The surface this nanobody covers is a patch of short strands and adjoining loops, bordered by helices, on Excise, a protein from an unclassified Caudoviricetes phage. It mixes aromatic rings, arginines and exposed backbone. All structures and binding effects described here come from computation, and none has been measured.

The target sequence: MTVKQAVRYMTSEDVAESLGTTPKNVRNKAVEYVQTQGRRGLRGFQTGPKGRWRFRPSDVEAFAEGRLVK

The starting nanobody: EVQLVESGGGLVQAGDSLRLSCTASGRTISTSNVAWFRQAPGKEREFVSVIRPDFEFTDYADSVRGRFSISADSAKNTVYLQMNSLKPEDTAVYYCAVADPRRPYIGYDPSDYDHWGQGTQVTVSS

Folding the sequences together gives this model.
Amino acid sequence: MTVKQAVRYMTSEDVAESLGTTPKNVRNKAVEYVQTQGRRGLRGFQTGPKGRWRFRPSDVEAFAEGRLVK
Amino acid sequence: EVQLVESGGGLVQAGDSLRLSCTASGRTISTSNVAWFRQAPGKEREFVSVIRPDFEFTDYADSVRGRFSISADSAKNTVYLQMNSLKPEDTAVYYCAVADPRRPYIGYDPSDYDHWGQGTQVTVSS
Repeated sequence: MTVKQAVRYMTSEDVAESLGTTPKNVRNKAVEYVQTQGRRGLRGFQTGPKGRWRFRPSDVEAFAEGRLVK
Repeated sequence: EVQLVESGGGLVQAGDSLRLSCTASGRTISTSNVAWFRQAPGKEREFVSVIRPDFEFTDYADSVRGRFSISADSAKNTVYLQMNSLKPEDTAVYYCAVADPRRPYIGYDPSDYDHWGQGTQVTVSS
């Protein structure tokens, strides 16, 4: 077994805590990203059609730094 | 038009390895959910593995976890399935599939995928 760190994903709750907002607002931003084809919002994905949202920390950091300012 | 072309199937013995390839055109695989499914004679098509390269996400059916490995080469727009320690139970037609890019979820059911390759036969003899 190679010793490598697994990719860690943040939940909507983790992101909300990090950004000082609510999990609902985080999920709304994720939906916005999909609906606007990446023009606005926070990039994420779900595991299954009713699955919880998952976010890469790098995408959350980019969003927090205002790279997708509207 | 989206096209997927599988290759790499064949007849091998138990314990052998094979590597399947799925090359896409008309769809960028680095931002797509791409999966392998398989169908044995008389059985329903079943999930094998999925990759979403831009999220660095992979997953596997329990029956293949630890033996199969999925990867992508975005420059070649190609997904690979490395199949090690093959068993007779792995005998099936293997299909690659790509999901509708407008859906943000990782799909585990055939109905979650909108384009399919022609399939490649893998036969594992004992």

Residues are numbered sequentially along each chain, without an antibody numbering scheme. The binder's CDR2 lies against the target's Val7, Tyr9, Arg43 to Phe45, Thr47 and Arg56, while CDR3 runs along Phe45 to Pro49 and reaches Val34 and Trp53. Each variant is compared with the parent sequence, meaning the best design up to that point.

What does D54E+F55Y do in CDR2? It ranks lower than the starting design. In the parent, binder Asp54 forms a salt bridge with the target's Arg43, and binder Phe55 nestles among Arg43, Gly44, Phe45 and Arg56. Both also hydrogen-bond through their backbones, to Arg56 and Tyr9 respectively. The variant cannot be placed reliably on the target. A longer acid or an added hydroxyl may fit poorly here, but the pair does not tell us which.

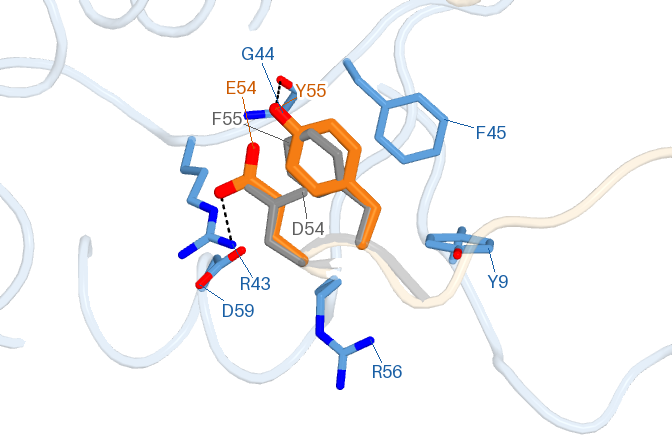
D54E+F55Y near the target's Tyr9, Arg43, Phe45 and Arg56, with old side chains in gray, new ones in orange and target residues in blue. Throughout, dashed lines are the polar contacts of just the one model drawn; the text follows the consensus of the predictions, so the two can differ.

How about F55M+P104A+Y105H, spanning CDR2 and CDR3? This variant is predicted to strengthen binding and becomes the parent sequence. Met55, flexible and hydrophobic, keeps the contacts of the phenylalanine. Ala104 gives up proline's contact with the target's Val34 but still touches Trp53 and pairs backbone to backbone with Gln46. Tyr105 rested against Gln46, Gly48 and Pro49, whereas His105 meets Gln46, Thr47 and Gly51 and hydrogen-bonds to the backbone of Gly48. Binder Ile106 loses its own bond to Gly48, and binder Thr58 gains hydrogen bonding to Gln5. No single mutation can be given the credit.

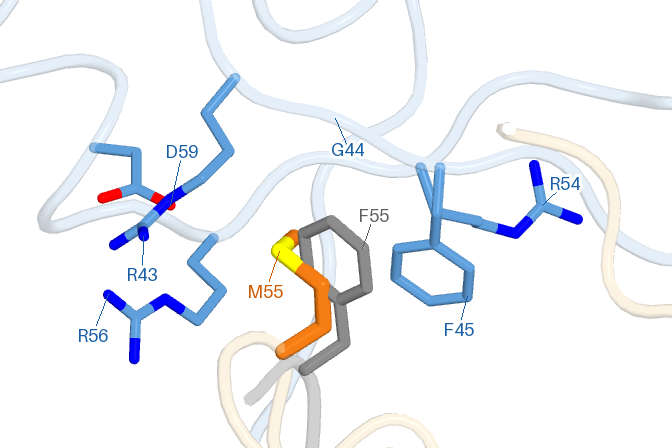
F55M beside the target's Arg43, Gly44, Phe45 and Arg56.

What if glutamines enter CDR2, as M55Q+F57Q? Binding is predicted to diminish sharply. Binder Met55 and Phe57 both lean on the target's Phe45, with Phe57 also against Tyr9, and the variant has no dependable bound structure. Amides are plausibly too polar to cover these rings.

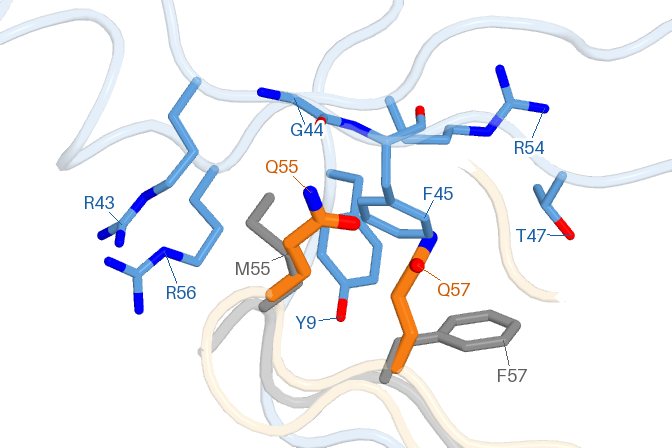
M55Q+F57Q laid onto the parent's pose, near the target's Tyr9, Phe45 and Arg56.

Where does D109A+S111K, in CDR3, leave the design? It ranks higher, and both mutations are kept. Neither position touches the target consistently before or after, and the only contact change is a lost hydrogen bond from binder Thr58 to the target's Gln5. The binder becomes more positive, but the contacts do not explain the gain.

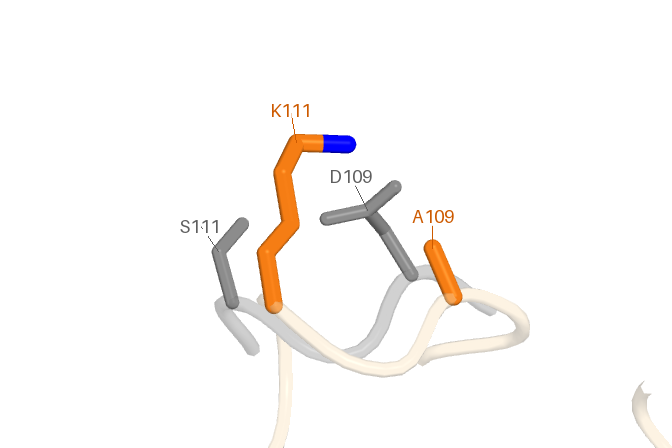
D109A+S111K, with no target residue close enough to be drawn.

And R102L, also in CDR3? Predicted binding is essentially unchanged, so the parent keeps its arginine. Binder Arg102 only grazes the target's Val34, Gln35 and Gln37, while leucine settles against Val34. At this rim, a small hydrophobic contact seems worth about as much as the loose ones it replaces.

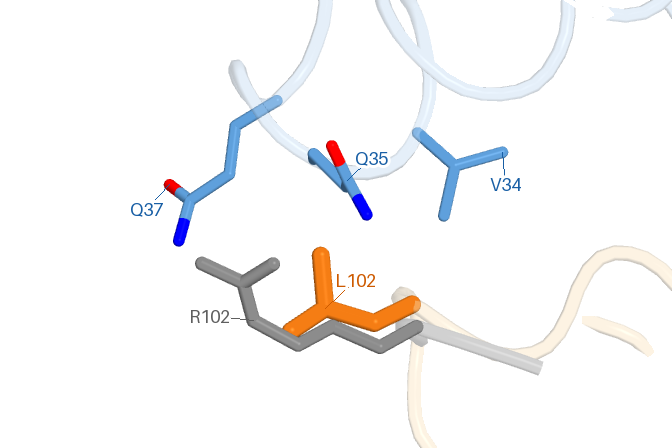
R102L beside the target's Val34, Gln35 and Gln37.

What comes of F57Y+A104L? It is expected to hurt badly. The parent's Phe57 lies against the target's Tyr9 and Phe45, and its Ala104 sits by Trp53 while bonding to the Gln46 backbone. The variant finds no convincing placement. Leucine could crowd that backbone pairing, or the tyrosine hydroxyl could be unwelcome among the rings.

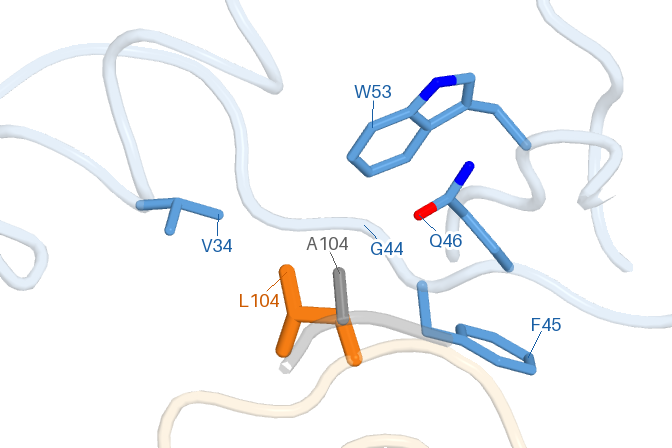
A104L near the target's Val34, Gln46 and Trp53.

How does the binder respond to D100G in CDR3? The mutation is predicted to boost binding and joins the parent sequence. Neither aspartate nor glycine holds a contact with the target, yet CDR2 shifts. Binder Asp54 regains close contact and its salt bridge with Arg43, Glu56 comes against the target's Arg56, and Phe57 leaves Tyr9. Glycine's backbone freedom may let the loops settle differently, an indirect effect.

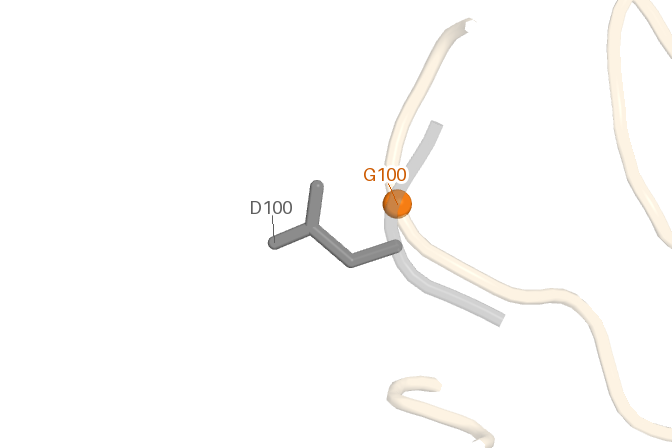
D100G, with no target residue near enough to appear.

What follows from D54Y+I106E? The variant ranks far lower, and its position on the target is uncertain. Tyrosine removes the charge with which binder Asp54 pairs with Arg43. Glutamate puts a charge where binder Ile106 covers the target's Phe45 and bonds to the Gln46 backbone. Either mismatch could account for the loss.

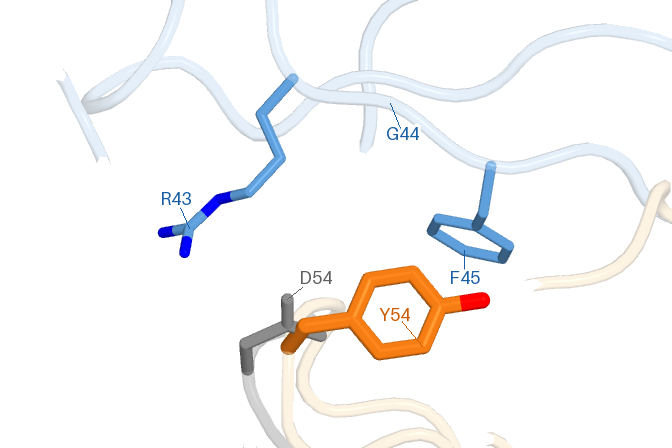
D54Y laid onto the parent's pose, beside the target's Arg43, Gly44 and Phe45.

What about N33I, over in CDR1? It is expected to help, and it is carried forward. Position 33 has no lasting target contact with either side chain. Binder His105 picks up contact with Gly51 again, while Arg102 loses Gln37 and Ala104 loses its packing against Gln46. Isoleucine may support the loops from within the nanobody, though these small shifts do not establish a cause.

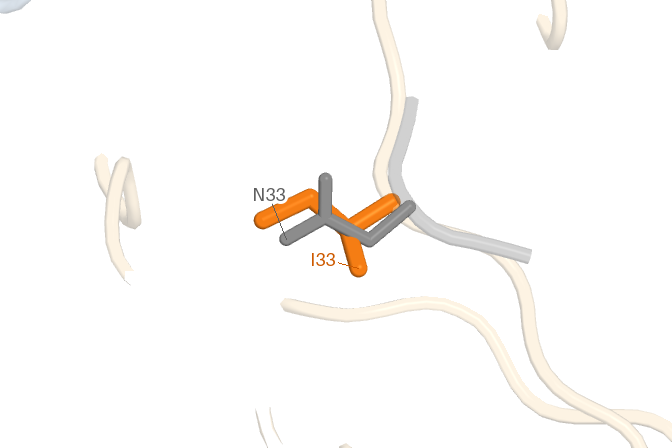
N33I, with no target residue within drawing distance.

Suppose CDR3 takes Y108W: what then? Predicted binding weakens greatly. Neither ring engages the target steadily, and the only contact lost is between binder His105 and Gly51. That hardly explains so large a drop, although the bulkier tryptophan might disturb the shape of the loop.

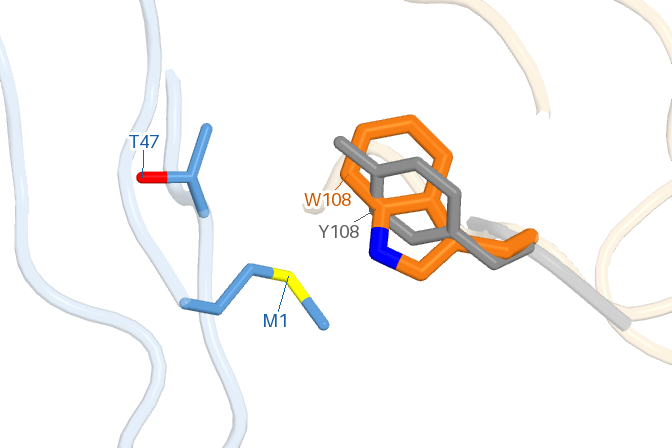
Y108W with the target's Met1 and Thr47.

How does M55F+F57Y+H105Y fare? It ranks far below the parent, with no trustworthy bound arrangement. The mutations replace binder Met55 and Phe57, both against the target's Phe45, and His105, which bonds to Gly48. Phe55 and Tyr105 were compatible with a bound structure in the starting design, so suspicion falls on Tyr57, though the rest of the binder has changed since then.

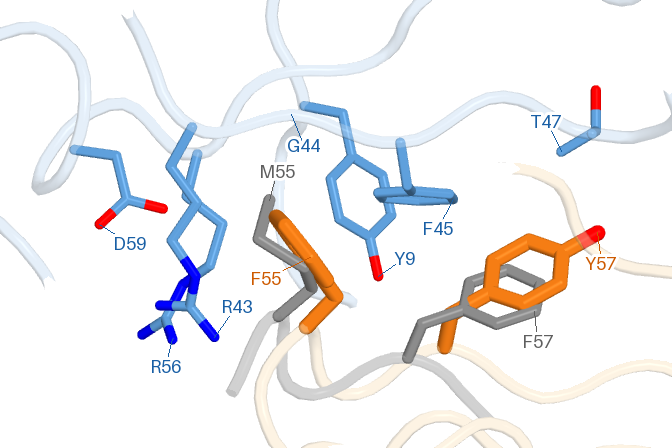
M55F+F57Y near the target's Tyr9, Arg43, Phe45 and Arg56.

What is the effect of D54S+F57Y+H105I? A large loss of binding is predicted, and the complex cannot be modelled with confidence. Serine cannot form binder Asp54's salt bridge with Arg43, and isoleucine lacks the polar ring of His105 beside Gly48. Every variant carrying F57Y has now fallen steeply, but always with other mutations alongside, so its share is unknown.

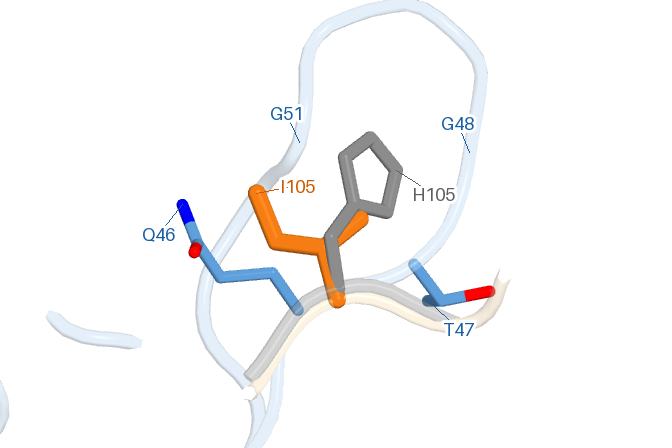
H105I laid onto the parent's pose, near the target's Gln46, Thr47, Gly48 and Gly51.

What does M55Y do by itself? It is predicted to weaken binding severely, leaving no well-defined docking. Here the loss belongs to one position, where methionine fits among the target's Arg43, Gly44, Phe45 and Arg56. Phenylalanine occupied this site in the starting design, so the likely trouble is tyrosine's hydroxyl, with its extra reach and polarity. That also fits the result of D54E+F55Y.

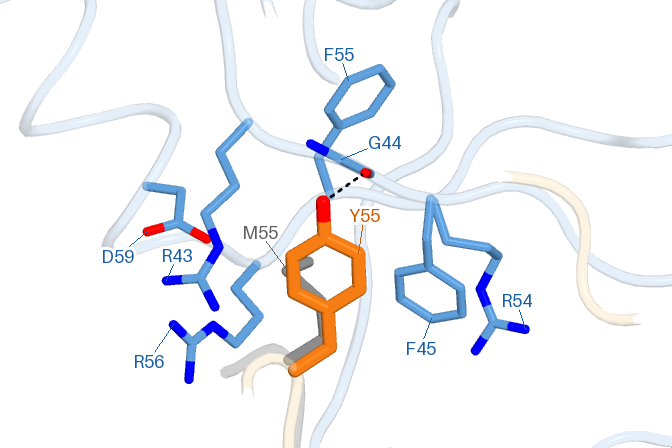
M55Y among the target's Arg43, Gly44, Phe45 and Arg56.

And F57H on its own? This too ranks far lower. Binder Phe57 rests against the target's Phe45, and with histidine no reliable complex emerges. A smaller, more polar ring is probably a poor substitute, which agrees with the results for variants carrying glutamine or tyrosine here.

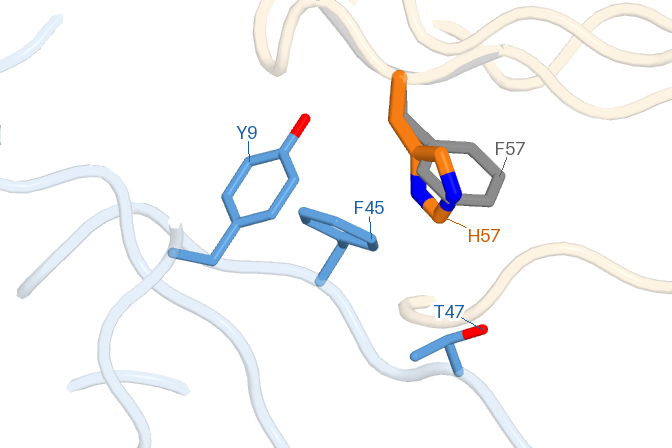
F57H laid onto the parent's pose, by the target's Tyr9, Phe45 and Thr47.

How does R52L+I106H compare with the parent? It is expected to hurt greatly, and its binding geometry is unresolved. Binder Arg52, in CDR2, only brushes the target's Arg43, Gly44 and Phe45, while Ile106 presses on Phe45. Histidine may again be too polar for that ring, but losing the arginine could matter as well.

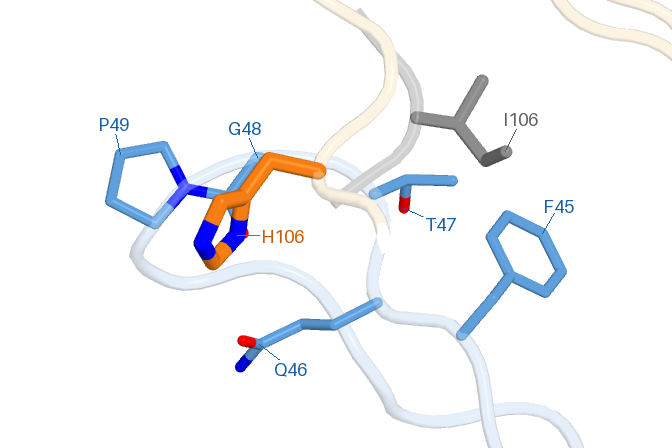
I106H beside the target's Phe45, Gln46, Thr47 and Gly48.

What happens with R52L+I106F? Predicted binding again falls steeply, although this time there are contacts to inspect. Leu52 meets the target's Phe45, and Phe106 spreads over Phe45, Gln46 and Thr47, adding a backbone bond to Gly48. Binder Phe57 returns to Tyr9. However, Met55 loses Gly44, and His105 slides toward Gly48 and Pro49, giving up Thr47 and its hydrogen bond to Gly48. New contacts evidently need not mean a better fit. R52L is common to both variants at position 106 just described, so it could be responsible, but it is never tested alone.

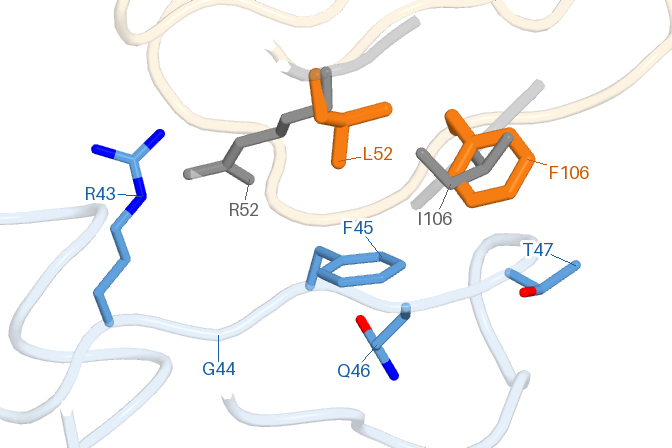
R52L+I106F along the target's Arg43 to Thr47.

What does T58D bring to CDR2? It ranks lower and is not kept. Binder Thr58 no longer holds any steady target contact, and aspartate makes none either, so the contacts offer no explanation.

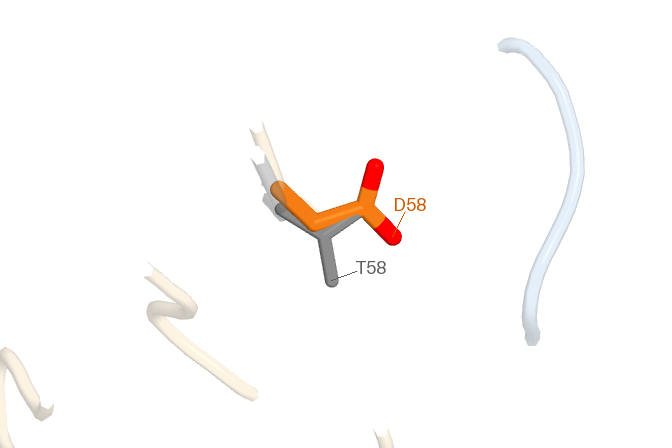
T58D, with no target residue close enough to be shown.

The best design overall carries N33I+F55M+D100G+P104A+Y105H+D109A+S111K. It ranks far higher than the start, and its interface is predicted with confidence.

Its sequence: EVQLVESGGGLVQAGDSLRLSCTASGRTISTSIVAWFRQAPGKEREFVSVIRPDMEFTDYADSVRGRFSISADSAKNTVYLQMNSLKPEDTAVYYCAVAGPRRAHIGYAPKDYDHWGQGTQVTVSS

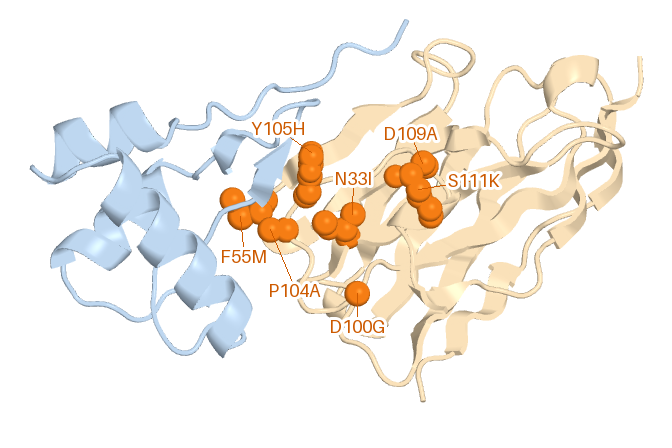
The final complex, with the target in pale blue, the binder in pale orange and the side chains that differ from the start as orange spheres.

What, then, does this target want from a binder? The predictions favor hydrophobic cover for the target's Phe45, supplied by binder Met55, Phe57 and Ile106. Around that core they favor acids facing the target's arginines, with Asp54 paired to Arg43 and Glu56 to Arg56. Backbone hydrogen bonds secure both loops: binder residues 55 and 56 to Tyr9, 54 to Arg56, and 104 and 106 to Gln46. A small Ala104 beside Trp53 and a polar His105 bonding to Gly48 suit the CDR3 side, though they were favored only as a group with Met55.

Away from the contacts, the predictions favor Ile33, Gly100 and the pair Ala109 and Lys111, while position 102 accepts arginine or leucine. They argue against tyrosine at 55, histidine at 57, tryptophan at 108 and aspartate at 58. With less certainty, since the evidence comes from combined mutations, they also discourage replacing Arg52, Asp54 or Ile106, putting leucine at 104, or bringing other polar side chains against the target's Phe45.